Side-chain swaps in a nanobody against a nucleotidyltransferase domain

The target is a nucleotidyltransferase domain-containing protein from the Bacteroidota/Chlorobiota group: MDQAAVLEIVHRYAEAIREKFEFNRLFLFGSYAKGSFHEDSDIDIAVVFSDFDNALYMQWELMRLRRDLDIRIEPHPFRERDFEVSNPLVHEILQSGLEIKAEKVQH

The starting nanobody, numbered sequentially along its chain, is: QVQLQESGGGLVQAGGSLRLSCTYSGQISSIRSLGWFRQAPGKERETVATIFVRTGFTQYADAVKGRFTISRDNAKDTVYLEMNSLKPEDTAVYYCASYNLIGGRLLEPNWGQGTQVTVSS

Folding the sequences together gives this model.
């Protein structure tokens, strides 16, 4: 599966999330964003929320939303205030990730 | 299935330190994230600290940031909560929890039995 096909899956996943949750930003990162992927690679997706209390529960909810899309999706929830470049994971996301610009609801 | 066992709680003076341990066993390869939570009497359970197993990314409640550290030891199948500069408001039962996936199936979070931390003024 090439990167263009993965981006289509990621766009559908972003739409599924938006039906239940408000989020600020969403990124594809990791091997699919860098082009170093193989068939078994995870589809790493960062989702940045204004706030939440329980990261385990948020990850659980995001994992449930992949069910009808692609089981390779690996969601990573962040609070906005933790999404800082001083964190090496956040630095990687900002450096080599692909931000999925959510179309505003423009119906 | 994953089992979680907390230890290291106790009575400590304000300003003191404690380290909690949570040993996990069973299908530990299914663990995607681990966390420490706490519940004081009459209050809802709240998040203290979480760690993602694959990336090592950690997140902390604002009330404990800078004072508490979550860490994991792969060799010992143990996650720790190092608590420094303890305050009476840190008094609670502390729980370890894991988020697990088995065969692509989402499991409900696993919870330990809890360990009491009491901080006297």
């Amino acid at each position: 599966m090439d990167q263009a096909a993965v981006l289509e899956i990621v766009h559908r996943y972003a739409e599924a999330i938006r039906e239940k949750f408000e989020f600020n930003r969403l990124f594809l990162f990791g091997s699919y964003a860098k082009g170093s992927f193989h068939e078994d690679s995870d589809i790493d997706i960062a989702v940045v929320f204004s706030d939440f209390d329980n990261a385990l529960y948020m990850q659980w909810e995001l994992m449930r939303l992949r069910r009808d899309l692609d089981i390779r999706i690996e969601p990573h929830p962040f609070r906005e205030r933790d999404f800082e470049v001083s964190n090496p994971l956040v630095h990687e996301i900002l450096q080599s990730g692909l931000e999925i610009k959510a179309e505003k609801v423009q119906h | 299935q994953v089992q979680l066992q907390e230890s290291g709680g106790g009575l400590v003076q304000a300003g003191g330190s404690l380290r909690l341990s949570c040993t996990y066993s069973g299908q530990i390869s299914s663990i995607r994230s681990l966390g420490w939570f706490r519940q004081a009497p009459g209050k809802e359970r709240e998040t203290v600290a979480t760690i993602f197993v694959r990336t090592g990314f950690t997140q902390y409640a604002d009330a404990v940031k800078g004072r508490f550290t979550i860490s994991r030891d792969n060799a010992k199948d143990t996650v720790y909560l190092e608590m420094n500069s303890l305050k009476p408001e840190d008094t609670a039962v502390y729980y370890c929890a894991s988020y697990n996936l088995i065969g692509g199936r989402l499991l409900e979070p696993n919870w330990g039995q809890g360990t009491q931390v009491t901080v006297s003024s």

Nothing here comes from measurement; every structure and outcome is a prediction.

Following a swap to alanine in place of the binder's Leu106, the complex shows impaired predicted binding. This CDR3 leucine rests against the target's helical Trp60, Met63 and Arg64. Alanine only grazes the first two, so the loss probably reflects nonpolar surface left uncovered.

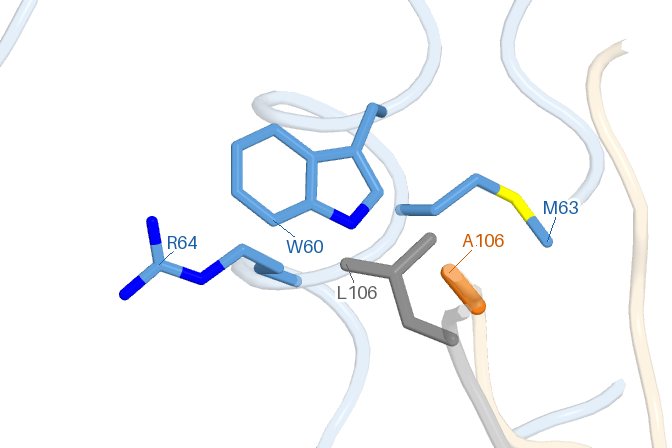
Alanine in place of Leu106 near target Trp60, Met63 and Arg64, with the old side chain gray, the new one orange and target residues blue. Each close-up shows one of several predicted models, with close polar atoms joined by dashes; a bond that most other predictions lack is treated as absent in the text.

Under isoleucine in place of Phe57, aspartate in place of Leu106 and threonine in place of Leu107, the binder's computed affinity moves sharply downward. No reliable pose emerges. In the parent sequence, CDR2's Phe57 lies against target Phe78, Asn87 and Leu89, while both leucines face Trp60. The blame cannot be divided among the swaps.

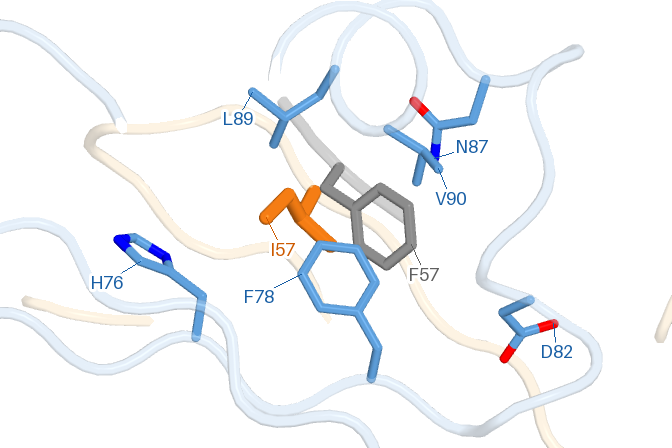
Isoleucine in place of Phe57, with target Phe78, Asn87 and Leu89.

According to the prediction, aspartate in place of CDR2's Arg54 makes the binder much worse at holding the target. Arginine forms a salt bridge with target Asp44, whereas the variant finds no credible placement. Reversing the charge probably turns attraction into repulsion.

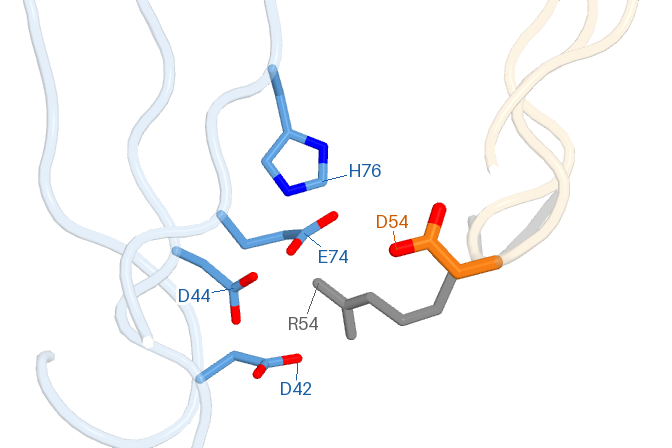
Aspartate in place of Arg54, with target Asp42, Asp44 and Glu74.

The variant with glutamine in place of Leu34, isoleucine in place of Phe52 and glycine in place of Pro109 is thought to be far less able to bind. Its position on the target is uncertain. Of these binder residues, only CDR2's Phe52 has substantial contacts, with target Gln59 and Pro77. Leu34 skims target Leu56 and Pro109 makes no lasting contact, though either swap could disturb the nanobody itself.

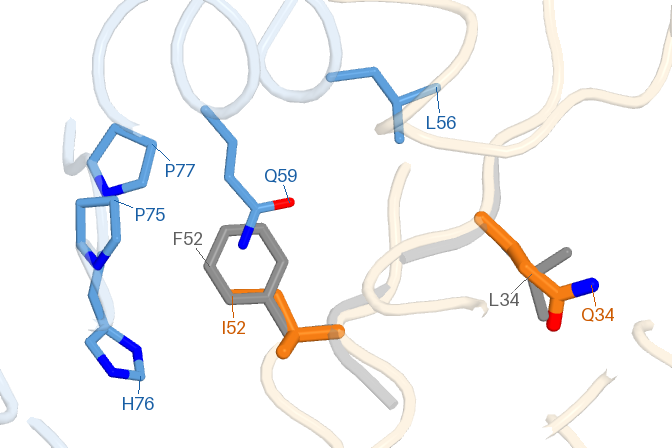
Isoleucine in place of Phe52 and glutamine in place of Leu34, laid onto the earlier pose near target Leu56, Gln59 and Pro77.

Tyrosine in place of the binder's Gln59 is likely an improvement. Like glutamine, it touches target Phe52 and hydrogen-bonds to the backbone of Pro77, but its ring also packs against Ala55 and Pro77. That broader coverage from CDR2 may explain the gain. This variant becomes the parent sequence.

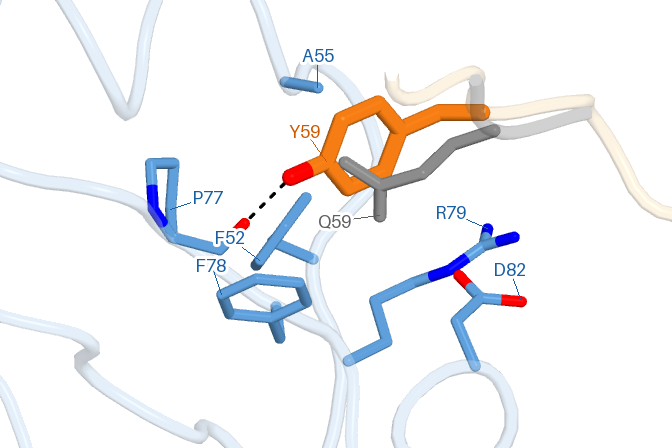
Tyrosine in place of Gln59, with target Phe52, Ala55 and Pro77.

Following a swap to isoleucine in place of CDR1's Gly35, the modelled complex shows severely impaired binding. Glycine sits just within reach of target Leu56, and the variant has no dependable pose. There may be no room for a branched side chain here.

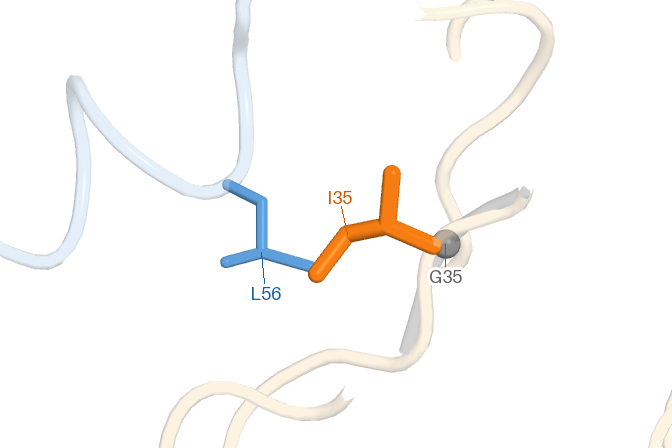
Isoleucine in place of Gly35, laid onto the earlier pose beside target Leu56.

Under leucine in place of the binder's Phe52, predicted affinity drops steeply. The ring's contacts with target Gln59 and Pro77 give way to one with His76. Leucine is also hydrophobic, so the site appears to prefer phenylalanine's size and flat shape.

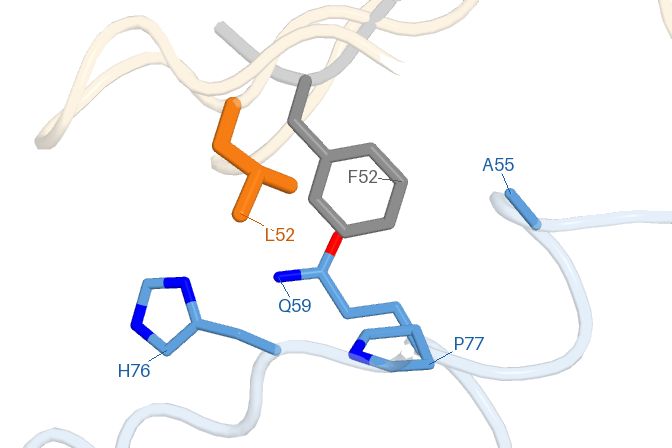
Leucine in place of Phe52, with target Gln59, His76 and Pro77.

According to the prediction, isoleucine in place of the same Phe52 makes the binder far worse at holding the target. No convincing pose remains, again suggesting that an aliphatic chain cannot replace the ring. This swap alone could account for the earlier combination that included it.

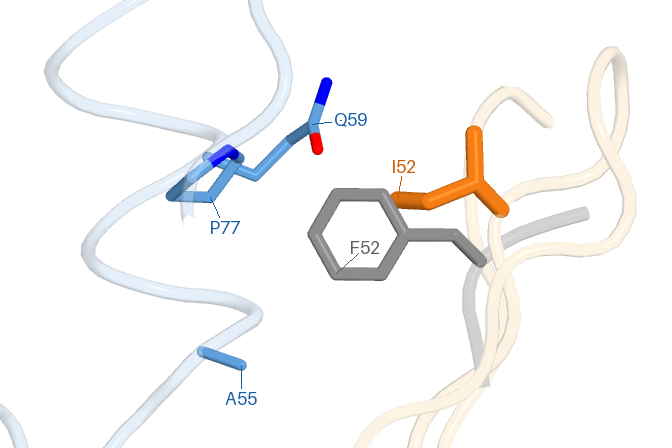
Isoleucine in place of Phe52, with target Ala55, Gln59 and Pro77.

The variant with histidine in place of Arg32, threonine in place of Leu34 and tryptophan in place of Ala97 is thought to leave the binder much less able to bind. It yields no trustworthy complex. CDR1's Arg32 normally pairs with target Glu74, while Leu34 and CDR3's Ala97 brush Leu56. Lost charge and added bulk are both plausible causes.

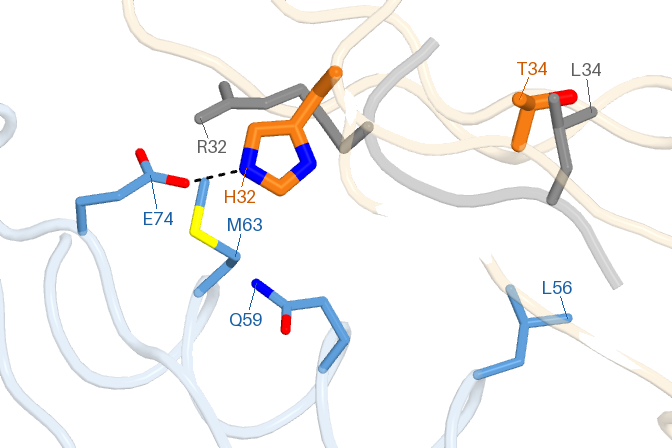
Histidine in place of Arg32 and threonine in place of Leu34, with target Leu56 and Glu74.

Serine in place of CDR2's Thr50 is likely a wash. Without threonine's methyl group, packing against target Ala55 and Leu56 fades to a light touch, apparently at little cost. The parent sequence keeps threonine.

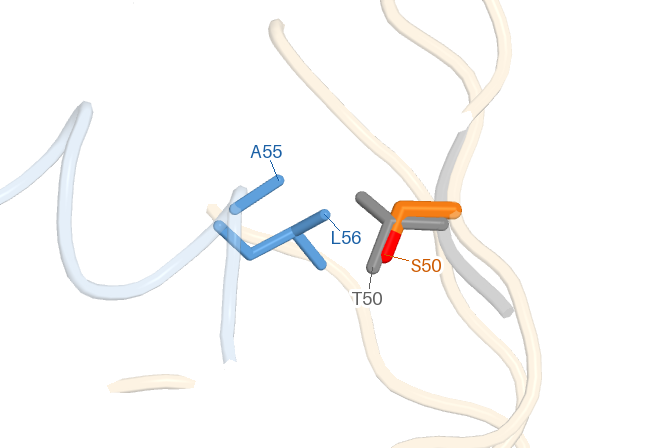
Serine in place of Thr50, with target Ala55 and Leu56.

Following a swap to isoleucine in place of the binder's Phe57, this time alone, predicted binding is greatly impaired. The ring spans target Phe78, Asp82, Asn87 and Leu89, of which isoleucine retains only Leu89. This patch seems to need a broad side chain.

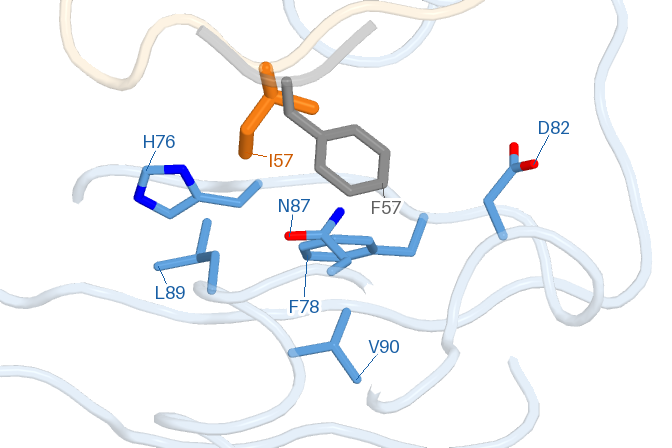
Isoleucine in place of Phe57, with target Phe78, Asp82, Asn87 and Leu89.

Under histidine in place of Arg32 alone, the binder's computed affinity moves downward. Histidine touches target Gln59 and avoids arginine's like-charge approach to Arg66, but the salt bridge to Glu74 becomes a hydrogen bond. The charge pair seems worth more than the relief from repulsion.

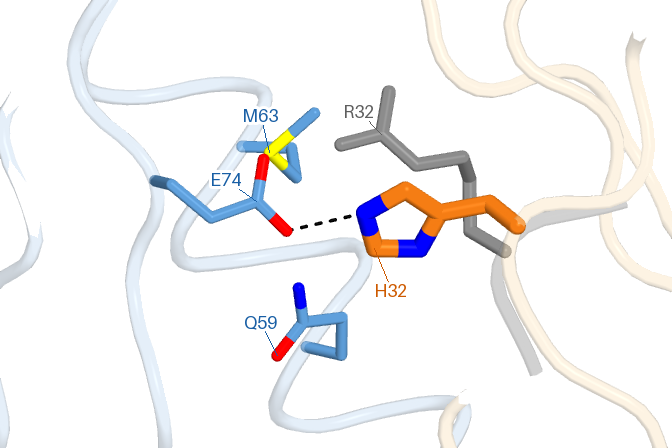
Histidine in place of Arg32, with target Gln59, Met63 and Glu74.

According to the prediction, methionine in place of Tyr59 makes the binder no better or worse at holding the target. Methionine keeps contact with target Phe52 but gives up Ala55 and Pro77, hydrogen bond included. That casts doubt on how much those contacts contribute. Tyrosine stays in the parent sequence.

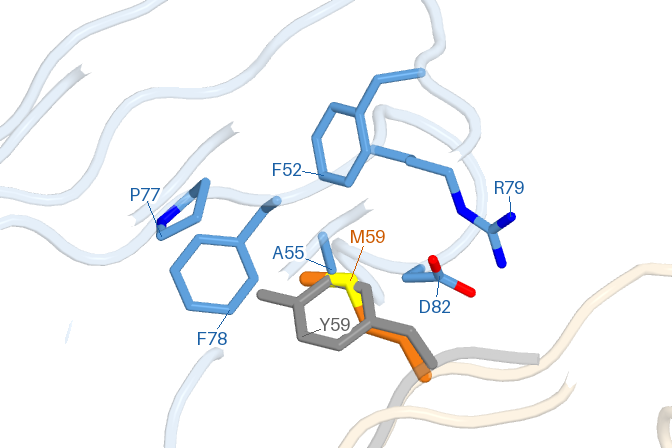
Methionine in place of Tyr59, with target Phe52, Ala55 and Pro77.

The variant with tyrosine in place of Arg32, valine in place of Phe52 and phenylalanine in place of Tyr99 is thought to be far less able to bind. No pose is well supported. It sheds both the charge facing target Glu74 and the ring facing Pro77, each costly to lose alone. Little can therefore be concluded about CDR3's Tyr99, which lies on target Leu56 and Trp60.

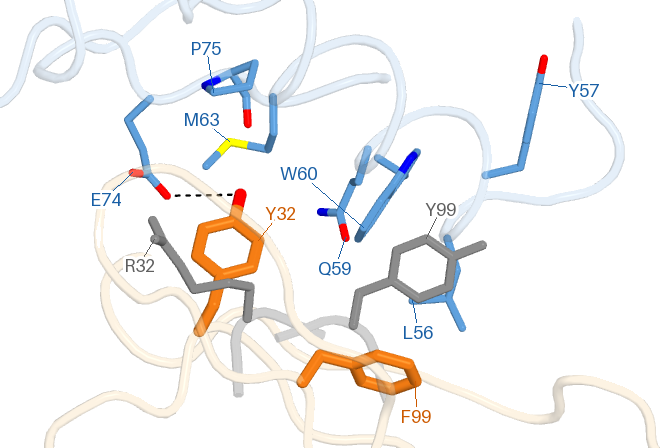
Tyrosine in place of Arg32 and phenylalanine in place of Tyr99, with target Leu56, Trp60 and Glu74.

Tyrosine in place of Leu101, glutamate in place of Leu106 and threonine in place of Leu107, all in CDR3, are together likely an improvement. Tyr101 keeps leucine's contact with target Met63 and adds packing and a hydrogen bond with Arg66. Glu106 leaves Met63 but still lies along Trp60 and Arg64, hydrogen-bonds to the Arg64 backbone and forms a salt bridge with Arg67. Thr107 preserves a backbone hydrogen bond to Trp60. Polar tips plausibly suit this arginine-rich helix, though no swap can be credited individually. All three enter the parent sequence.

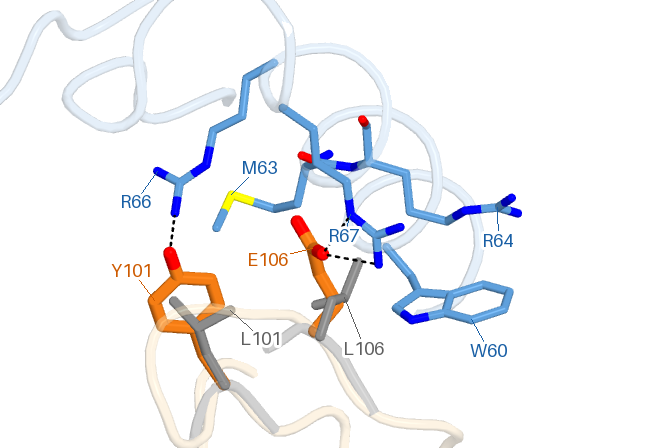
Glutamate in place of Leu106 and tyrosine in place of Leu101, with target Trp60, Met63, Arg64, Arg66 and Arg67.

Following a return to glutamine in place of the binder's Tyr59, the complex shows improved predicted binding. In this parent sequence, tyrosine packs against target Phe52, Asp53, Ala55 and Arg79, with hydrogen bonds to all but Ala55. Glutamine touches only Phe52, so the local contacts do not explain the gain. Elsewhere, the binder's Tyr99 reaches target Tyr57 and Tyr101 bonds to the Trp60 backbone, so the preference at position 59 may depend on how CDR3 sits. Glutamine is carried forward.

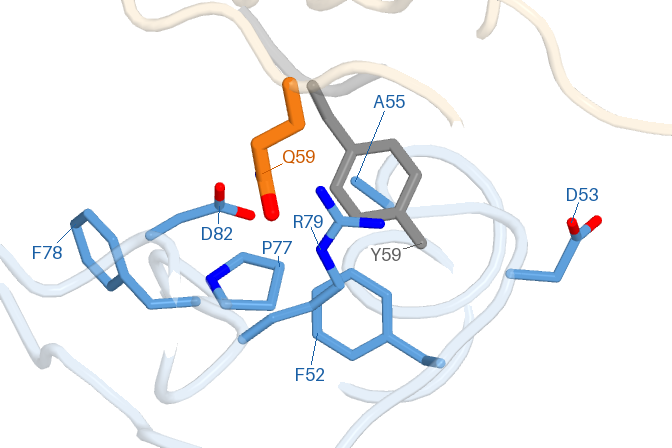
Glutamine in place of Tyr59, with target Phe52, Asp53, Ala55 and Arg79.

Under leucine in place of CDR1's Ser33, the binder's expected affinity falls. Serine sits against target Leu56, whereas leucine meets Trp60 in a different pose. The larger side chain may not fit the original arrangement.

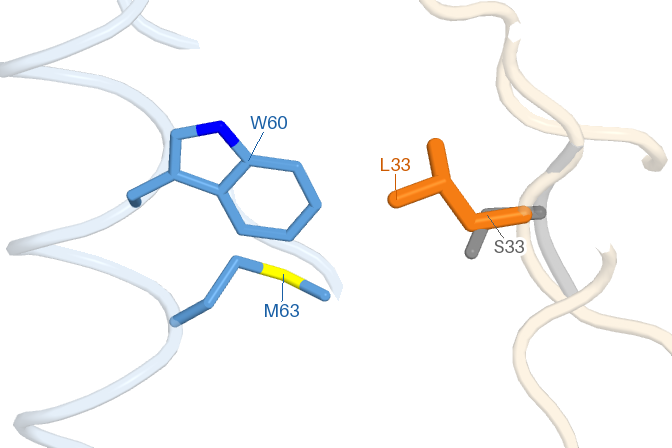
Leucine in place of Ser33 near target Trp60 and Met63, with the old binder laid onto the new pose.

According to the prediction, leucine in place of Phe52 makes this newer binder worse at holding the target. Phenylalanine covers target Ala55, Gln59 and Pro77, while leucine only brushes the latter two. The penalty is milder than before, but the ring is still preferred.

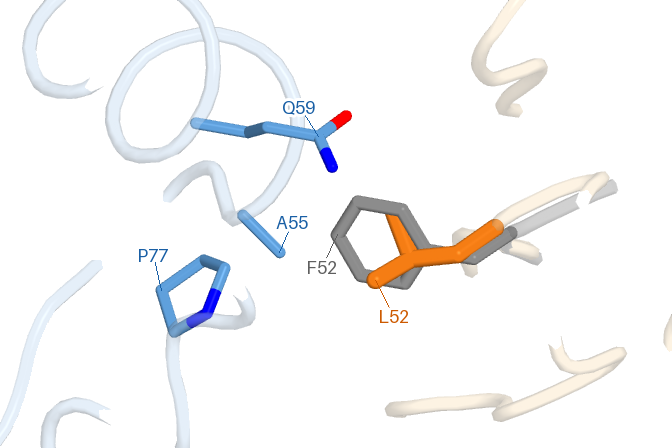
Leucine in place of Phe52, with target Ala55, Gln59 and Pro77.

The best design overall carries Tyr101, Glu106 and Thr107, with Gln59 restored, and is predicted to bind far better than the starting nanobody: QVQLQESGGGLVQAGGSLRLSCTYSGQISSIRSLGWFRQAPGKERETVATIFVRTGFTQYADAVKGRFTISRDNAKDTVYLEMNSLKPEDTAVYYCASYNYIGGRETEPNWGQGTQVTVSS

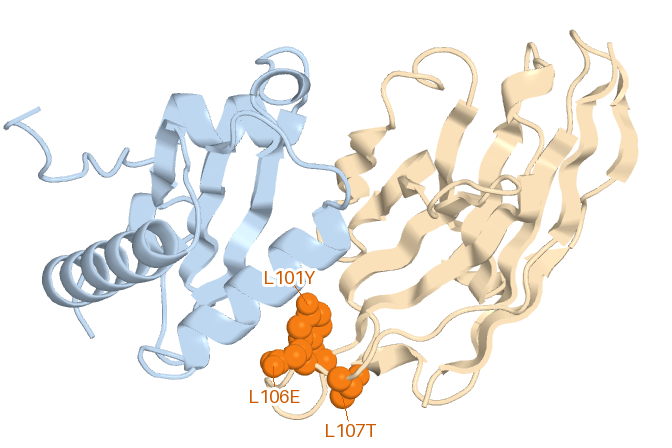
The final complex, with the target pale blue, the binder pale orange and side chains that differ from the start as orange spheres.

For this target, the predictions favor aromatic rings at binder positions 52 and 57, the first against target Gln59 and Pro77 and the second across Phe78, Asn87 and Leu89. They favor arginines at binder positions 32 and 54, facing the target's acidic Glu74, Asp42 and Asp44. In CDR3 they favor Tyr101, Glu106 and Thr107 as a set, with the tyrosine covering target Trp60 and Met63 and the glutamate pairing with Arg64 and Arg67. The framework also forms salt bridges, from Asp62 to target Arg81 and Lys65 to target Asp82, but these are untested.

Binder position 50 tolerates serine, and the choice at 59 depends on the surrounding sequence. The predictions argue against bulk at 33 and 35 near target Leu56, aliphatic replacements for the rings at 52 and 57, loss of positive charge at 32 or 54, and trimming position 106 to alanine.